Designing a minibinder for a bacterial general stress protein

The target is a general stress protein from bacteria, and the sequence used here may be just one domain of it.

Target sequence: MPGPLHTAQPPYNLFERQIEADVLPYCQANGIATLIYSPLCRGLLGGRLTPQTQFPPGDLRGGIDPKFAEPRYSQYLQAAEELSRLARERYGKTLPQLAVRWLLDQPGVSAILWGARKRQQLEDLAGVWGWSLEAEAMQAIDAILQRHVPEPIPPSFMAPPARAA

Starting binder, 75 residues: DKEFDKKNKIRFDNFPKELEELFKFKLEEKGAVIVEDPEFMSAVILKVGKDASIIEVNSEEALKKVKEVLKELGF

A model of the two together, with the target as the first chain:
């Protein structure tokens, strides 16, 4: 049975970068298109979460996804705040726009699925085009990540979300 | 059908003209309806050179059609 044109749909975002070690270089070297999932890391890069945010019953973020449990949740939120400031001050952009632009500027990325179900989450789309991140900004982003999230959650906690059969 | 039309709406943003025409042709073959103002929902952000083109879809069914066209076009 033919699969989708793109390879397996890995999570890839500013907080989940494990595929940079092998999957992306392999795809790039072999001309394999990639479709990136979870660009905003289940909302951590959306610019709207706070330490007091509560999630509806049944939401994976409210008890299952370890990125949303302390102390990791606070670490990710601190990183997101600094990234949001960088986006605003250097580029006049929102955090979601920075997170998506960062993915577009990574080698080996072909397409990104932004699976929002609320219009507010999509209102930032127009800000994604017409610019790119400079090397200095890439270095600043890496420094923010290293400072706040030096040990990001291991790959076993990033097992794929429920895949469509 | 009115219900079918509501679930297959697609909008293009920031496409090079020739690429937009190709995607429109392929998606309309699969029953998509290209509109200027869909009610919402998911987006596929496609890397085009150093820029981005965006395909907004209003349903999982529309998204499936976009994925099929991406496969056919080698993205």
């Amino acid at each position: 049975m033919p699969g989708p044109l793109h390879t397996a749909q890995p999570p890839y975002n500013l907080f989940e970068r494990q595929i940079e070690a092998d999957v992306l270089p392999y795809c790039q070297a072999n001309g394999i298109a990639t479709l990136i999932y979870s660009p905003l890391c289940r909302g951590l890069l959306g610019g709207r979460l706070t330490p007091q945010t509560q999630f509806p019953p049944g939401d994976l973020r409210g008890g299952i996804d370890p990125k949303f449990a302390e102390p990791r949740y606070s670490q990710y939120l601190q990183a997101a705040e600094e990234l949001s400031r960088l986006a605003r001050e250097r580029y006049g952009k929102t955090l979601p726009q920075l997170a998506v632009r960062w993915l577009l500027d990574q080698p080996g990325v072909s397409a990104i699925l932004w699976g929002a179900r609320k219009r507010q989450q999509l209102e930032d789309l127009a800000g994604v085009w017409g610019w790119s991140l400079e090397a200095e900004a890439m270095q600043a982003i890496d420094a923010i990540l290293q400072r706040h999230v030096p040990e990001p959650i291991p790959p076993s906690f990033m097992a794929p979300p429920a895949r469509a059969a | 059908d009115k219900e079918f039309d509501k679930k297959n709406k697609i909008r293009f943003d920031n496409f090079p003209k020739e690429l937009e025409e190709l995607f429109k042709f392929k998606l309309e073959e699969k029953g998509a309806v290209i509109v200027e103002d869909p009610e919402f929902m998911s987006a596929v952000i496609l890397k085009v050179g150093k820029d981005a083109s965006i395909i907004e879809v209003n349903s999982e069914e529309a998204l499936k059609k976009v994925k099929e066209v991406l496969k056919e076009l080698g993205f």

The site centers on the target strand from Ala111 to Ala116, flanked by helices bearing Val100, Leu104 and Leu125 and a loop bearing Trp129. The binder lays its second strand alongside the target strand. All structures and binding outcomes here are computed predictions, with nothing measured. Each trial edits the template, meaning the best design so far, and is compared with it. Residues belong to the binder unless marked as the target's.

1. What does arginine in place of Asn14 do? Predicted binding is sharply reduced. Either side chain packs from this loop against target Trp129. Nearby, Ala52 gains a backbone hydrogen bond to that tryptophan and loses contact with target Leu104. The long, charged arginine may disturb the fit, though these small shifts hardly account for so large a drop.

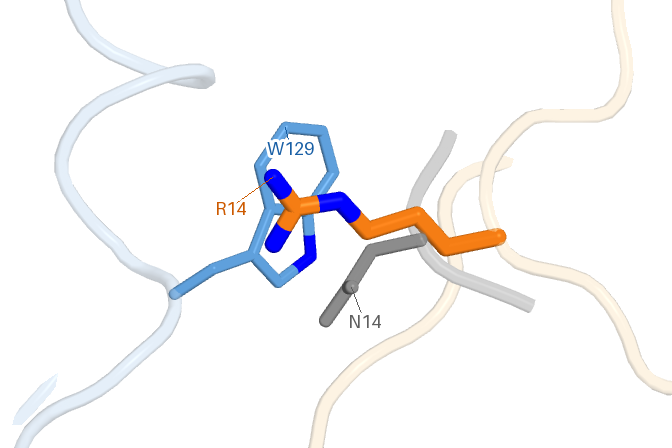
Arginine in place of Asn14 beside target Trp129, with the old side chain gray, the new one orange and target residues blue. Here and below, any dashes link polar atoms that lie close in one sampled model; the discussion ignores those that don't recur across predictions.

2. How does valine in place of Lys47 fare? It is far inferior by the score, and the binder has no reliable placement. Lys47, on the second strand, hydrogen-bonds to the backbone of target Leu104 and Gln106, packs against target Leu104 and Ser110, and pairs its own backbone with that serine. Valine lacks both the reach and the amino group, which probably costs the strand an anchor.

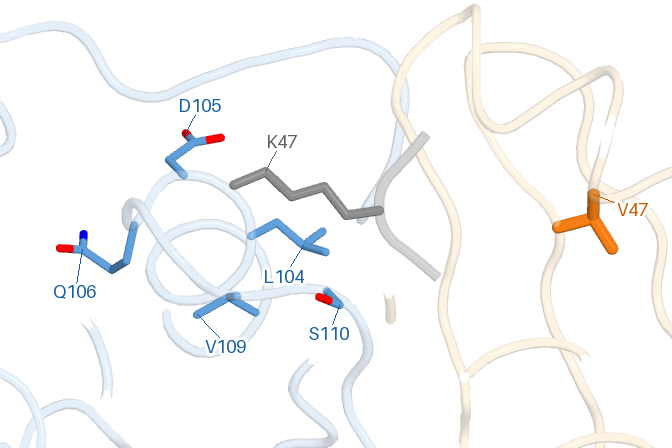
Valine in place of Lys47, overlaid on the template's pose near target Leu104, Gln106 and Ser110.

3. What follows from glutamate in place of Asp13, asparagine in place of Glu29 and methionine in place of Leu63? Predicted binding is improved, and this design becomes the template. Position 13, on the first strand, still packs on target Trp129, and position 63, in the third helix, on target Leu113. Position 29, in the second helix, has no consistent contact before or after. Longer side chains may settle more comfortably on the same partners, but no single edit can be credited.

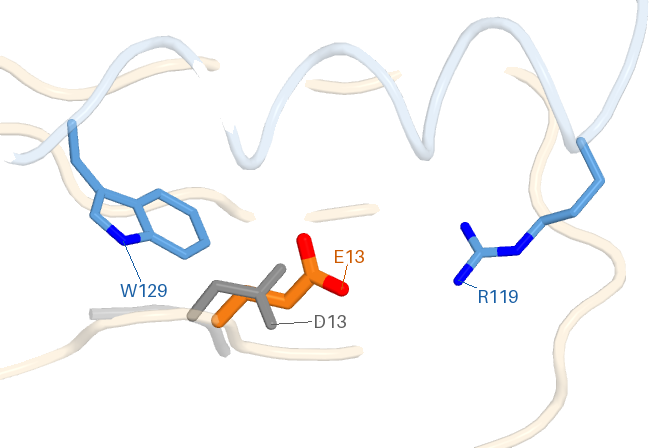
Glutamate in place of Asp13, with target Arg119 and Trp129.

4. Does asparagine in place of Lys7 matter? The edit is computed to be strongly unfavorable, leaving the binding mode uncertain. Lys7 sits in the first helix without a steady target contact, so the interface offers no explanation. Asparagine is a poorer helix former and may unsettle the binder itself.

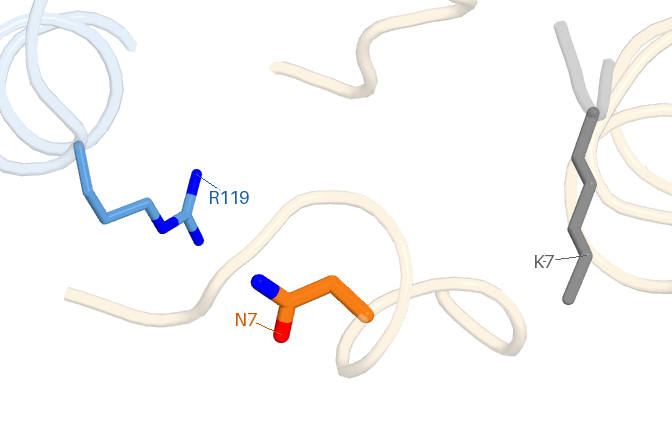
Asparagine in place of Lys7, superimposed on the template's pose with target Arg119.

5. How does arginine in place of Asn14 behave in the current template? It is expected to reduce affinity greatly. Asn14 rests against target Trp129, whereas the arginine variant cannot be positioned with confidence. Agreement across two backgrounds suggests that this loop suits the small, neutral residue better.

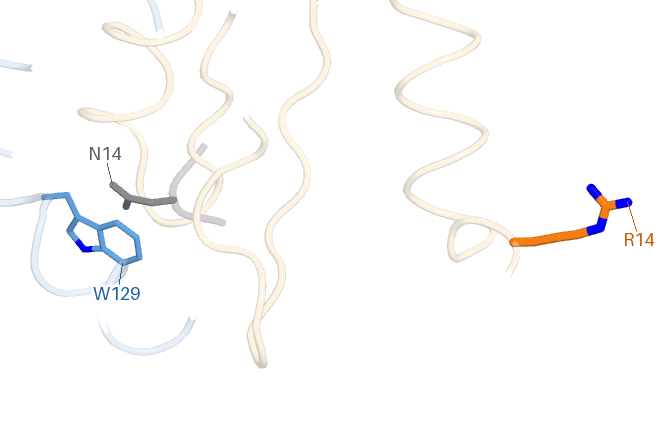
Arginine in place of Asn14, laid onto the template's pose beside target Trp129.

6. What about leucine in place of Glu13, serine in place of Ala43 and leucine in place of Phe75? The set is much inferior by the score. Leu13 still packs on target Trp129, Ser43 keeps the backbone bond to target Trp114, and the terminal residue still only grazes target Ala33 and Ser110. Ala52 adds a backbone bond to target Trp129. These contacts leave the loss unexplained, although a hydroxyl at 43 might sit poorly in nonpolar surroundings.

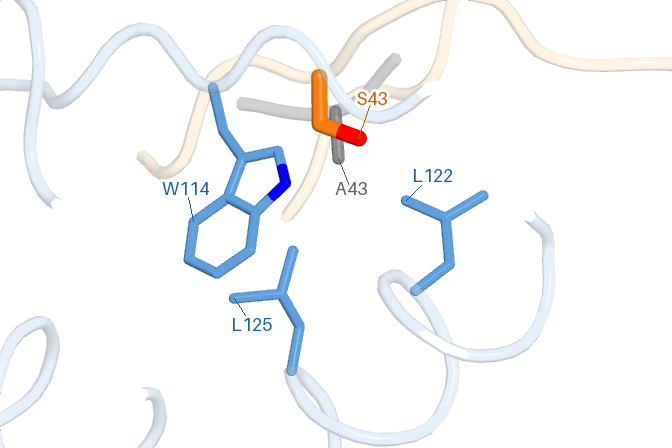
Serine in place of Ala43, near target Trp114, Leu122 and Leu125.

7. What happens with aspartate in place of Arg11, tyrosine in place of Met41 and arginine in place of Lys67? Predicted binding is heavily reduced, and no dependable complex emerges. In the template, Arg11 on the first strand has no stable contact, Met41 pairs backbones with target Ala116, and Lys67 in the third helix leans on target Leu35. The charge reversal or either bulkier side chain could be responsible.

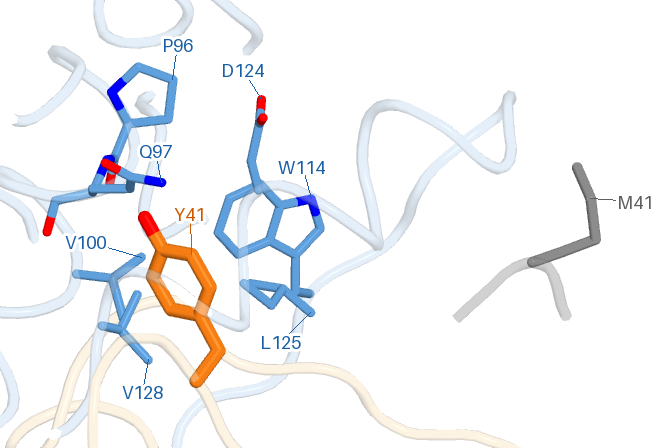
Tyrosine in place of Met41, overlaid on the template's pose with target Val100, Trp114 and Leu125.

8. How do phenylalanine in place of Leu46, leucine in place of Lys47 and glutamate in place of Lys50 perform? Together they are computed to be highly unfavorable, with no trustworthy pose. Leu46 only brushes target Ser110 and Ala111, and loop residue Lys50 makes a backbone hydrogen bond to target Arg101. Leucine at 47 cannot supply lysine's side-chain hydrogen bonds, a plausible cause given trial 2, though the other edits may contribute.

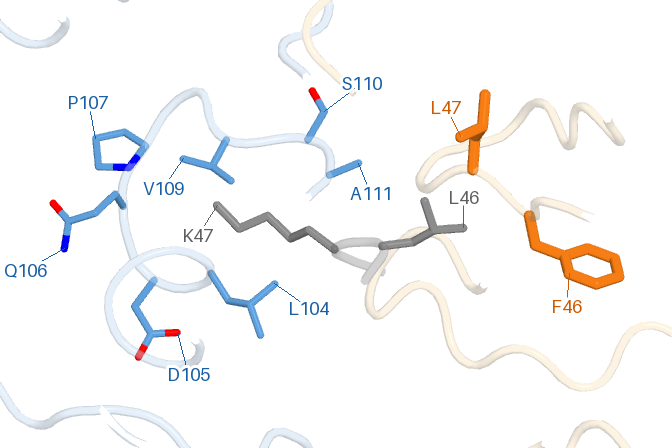
Leucine in place of Lys47 and phenylalanine in place of Leu46, superimposed on the template's pose near target Leu104, Gln106, Ser110 and Ala111.

9. What is the effect of tyrosine in place of Glu13? Predicted binding is essentially unchanged, so the template keeps its glutamate. Tyrosine also packs on target Trp129, while Lys47 picks up contact with target Ser110 and Ala52 loses it with target Leu104. Position 13 apparently needs no negative charge, yet an aromatic partner for the tryptophan brings no net benefit.

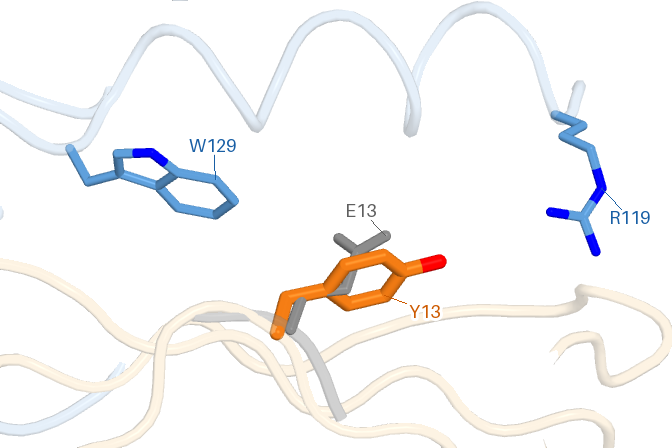
Tyrosine in place of Glu13, with target Arg119 and Trp129.

10. Does glutamate in place of Leu46 change anything? It is expected to reduce affinity severely, and the binder's position becomes uncertain. Leu46 scarcely meets target Ser110 and Ala111, so little direct contact is at stake. It does lie within the pairing strand, where a charge may disrupt the hydrophobic packing that supports the binder's sheet.

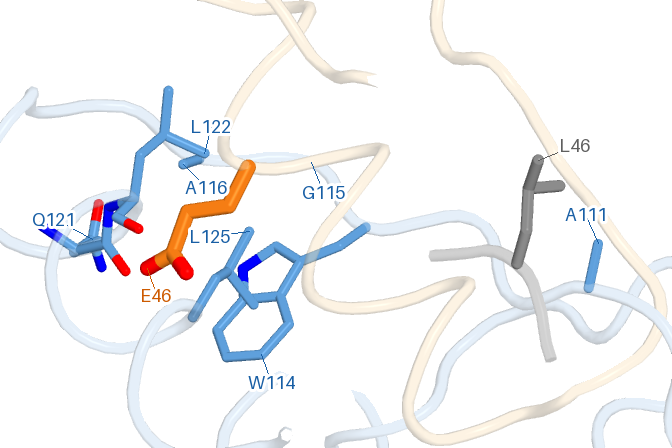
Glutamate in place of Leu46, laid onto the template's pose with target Ala111, Trp114 and Leu125.

11. What comes of glutamine in place of Arg11, isoleucine in place of Lys47 and glycine in place of Met63? The design is far inferior by the score and finds no convincing placement. Arg11 has no regular target partner to lose. Isoleucine, however, removes the amino group that bonds to target Leu104 and Gln106, and glycine removes the side chain covering target Leu113 while probably loosening the helix. Either could do the damage.

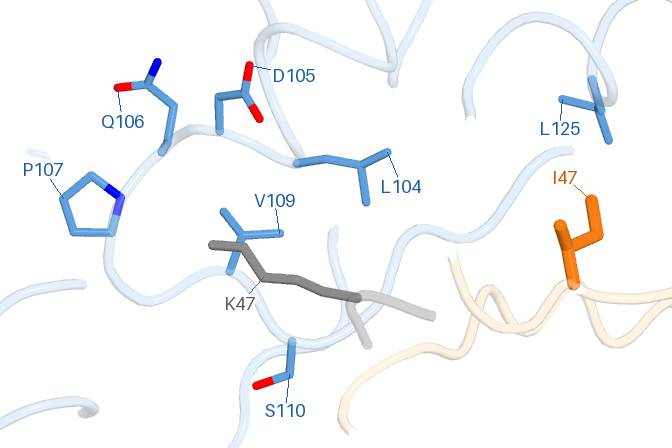
Isoleucine in place of Lys47, overlaid on the template's pose near target Leu104, Gln106 and Ser110.

12. How does glutamine in place of Leu70 turn out? Predicted binding is greatly reduced, with the docking left in doubt. Leu70, in the third helix, makes no lasting target contact. It may belong to the binder's hydrophobic core, where a polar amide would be costly.

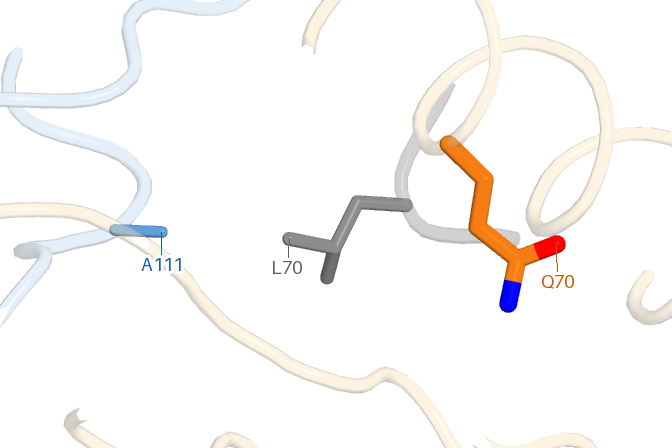
Glutamine in place of Leu70, superimposed on the template's pose with target Ala111.

13. What do tryptophan in place of Pro38, phenylalanine in place of Met41 and leucine in place of Ser42 do? They are computed to be very unfavorable. Trp38 just reaches target Arg119, Phe41 keeps the backbone bond to target Ala116, and Leu42, like serine, only skims target Trp114 and Gly115. Elsewhere, Lys47 gains packing on target Ser110 and Glu13 loses target Trp129. The added bulk wins little contact and may strain the entry to the second strand.

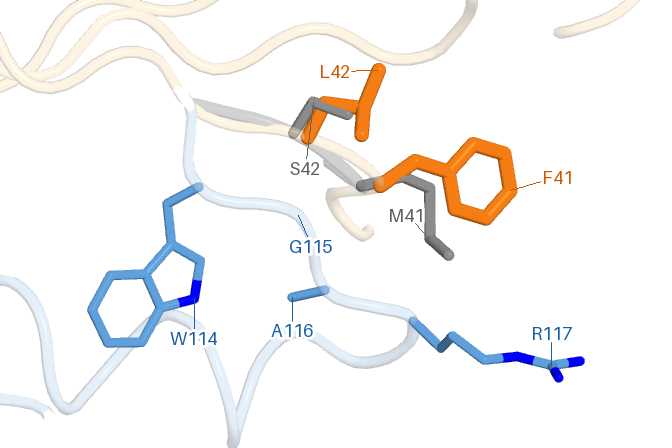
Phenylalanine in place of Met41 and leucine in place of Ser42, along target Trp114 to Arg117.

14. And glycine in place of Pro38? This edit is expected to enhance affinity, and it joins the template. Proline has no steady contact from this loop, and glycine comes only lightly against target Arg119, too little to explain the gain. A more flexible loop may help the following strand line up with the target.

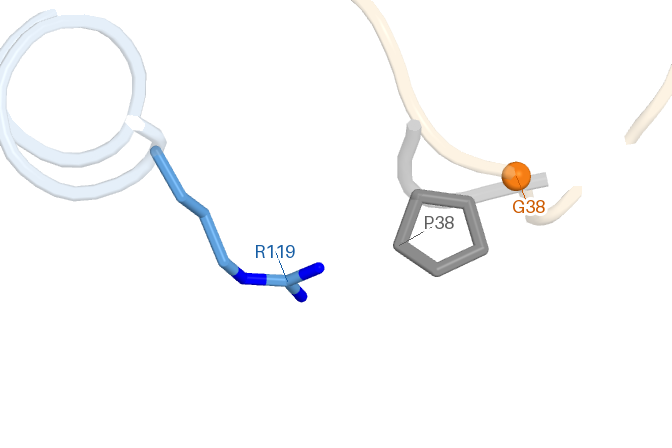
Glycine in place of Pro38, near target Arg119.

15. What results from valine in place of Ile45, leucine in place of Met63 and valine in place of Lys67? The design is about level by the score, and the template stands. On the second strand, Val45 retains packing on target Val100, Leu104 and Trp114 and the backbone bond to target Ile112, but falls short of target Leu125. Leu63 still covers target Leu113. Val67 gives up that residue and only grazes target Leu35. New contacts may compensate: Lys47 bonds to the backbone of target Val109, and Lys71 packs on target Leu5.

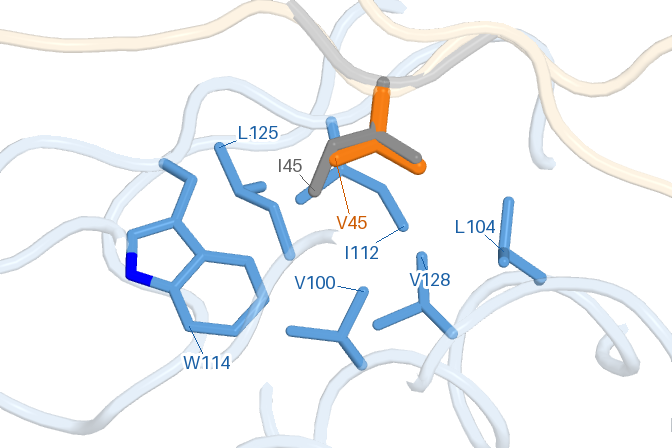
Valine in place of Ile45, among target Val100, Leu104, Ile112, Trp114 and Leu125.

16. What does leucine in place of Met63 do alone? Predicted binding is practically unchanged, and methionine stays. Both hydrophobic side chains pack on target Leu113, although Lys67 loses its contact there in the variant. This reversal hints that the gain in trial 3 owes more to the other edits.

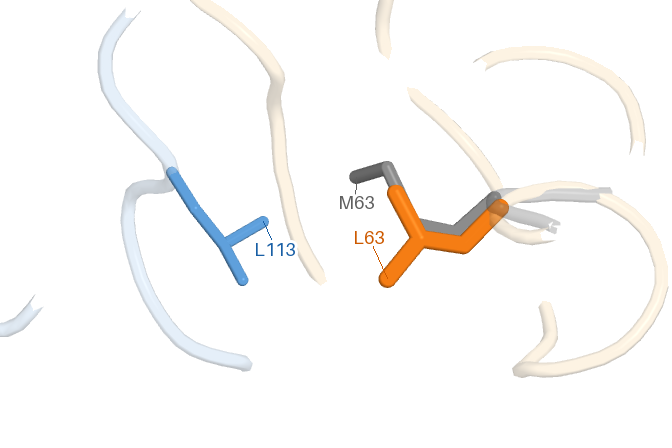
Leucine in place of Met63, beside target Leu113.

17. How does asparagine in place of Lys7 fare now that Gly38 is present? It is computed to be deeply unfavorable, again without a credible pose. Lys7 still has no consistent target partner, so an indirect role, through helix stability or overall charge, remains a reasonable guess.

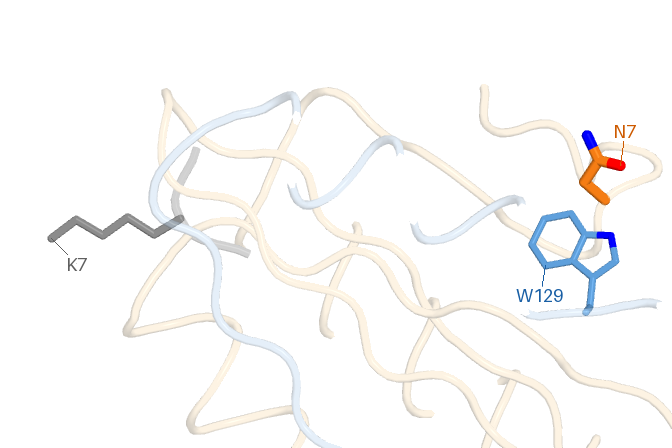
Asparagine in place of Lys7, laid onto the template's pose with target Trp129.

18. What is the result of arginine in place of Lys47? Predicted binding is sharply reduced, and the complex is poorly defined. Arginine keeps the positive charge, but its broad, flat tip may not fit where lysine's compact amino group meets the backbone of target Leu104 and Gln106. Taken with the nonpolar replacements, this suggests that both shape and hydrogen bonding matter.

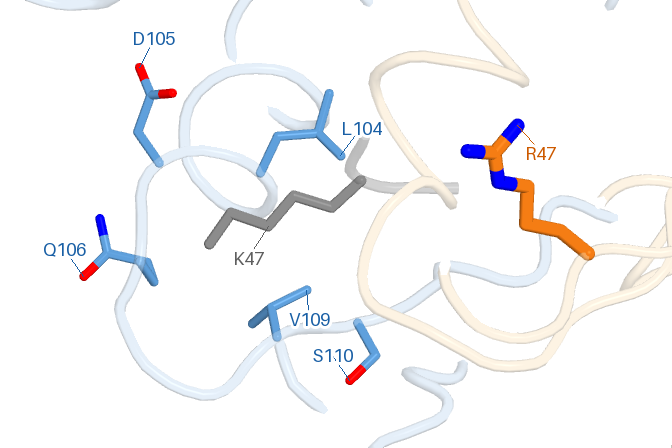
Arginine in place of Lys47, overlaid on the template's pose near target Leu104, Gln106 and Ser110.

19. How do leucine in place of Ala43, glycine in place of Ala52 and leucine in place of Lys67 work out? The combination is much inferior by the score, with no secure placement. In the template, Ala43 pairs backbones with target Trp114, Ala52 on the third strand touches target Leu104, and Lys67 packs on target Leu35 and Leu113. Leucine may crowd position 43 and glycine may weaken the sheet, but the effects cannot be separated.

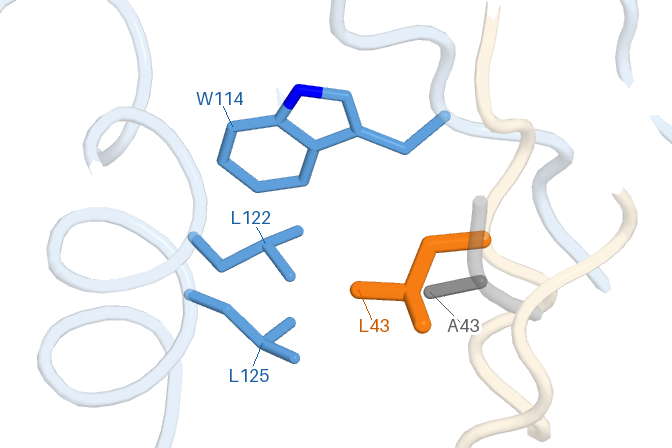
Leucine in place of Ala43, near target Trp114, Leu122 and Leu125.

The best design is the template from trial 14, carrying Glu13, Asn29, Gly38 and Met63. It is far superior to the start by the score, and its interface is predicted with confidence.

Final sequence: DKEFDKKNKIRFENFPKELEELFKFKLENKGAVIVEDGEFMSAVILKVGKDASIIEVNSEEAMKKVKEVLKELGF

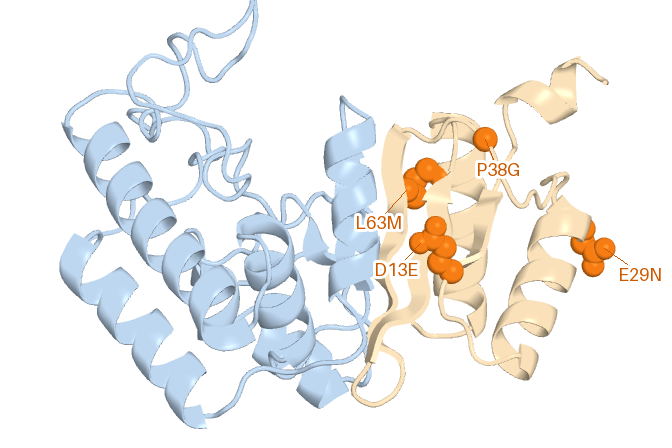
The whole final complex, with the target pale blue, the binder pale orange and the side chains that differ from the start as orange spheres.

For this target, the predictions favor a strand whose backbone at 41, 43, 45 and 47 pairs with target Ala116, Trp114, Ile112 and Ser110. They favor lysine specifically at 47, a branched hydrophobic residue at 45 for the patch around target Val100, Leu104 and Trp114, and probably small residues at 42 and 43. Glycine is preferred to proline in the preceding loop at 38.

Around that strand, the modelled interface uses leucine or methionine at 63 against target Leu113, and Glu13, Asn14, Asp51 and Ile54 around target Trp129, with tyrosine tolerated at 13. The predictions argue against arginine at 14 or 47, nonpolar residues at 47, and added bulk throughout the strand's entry. They also favor keeping Lys7, Leu46 and Leu70, which touch the target little or not at all but may hold the binder in shape.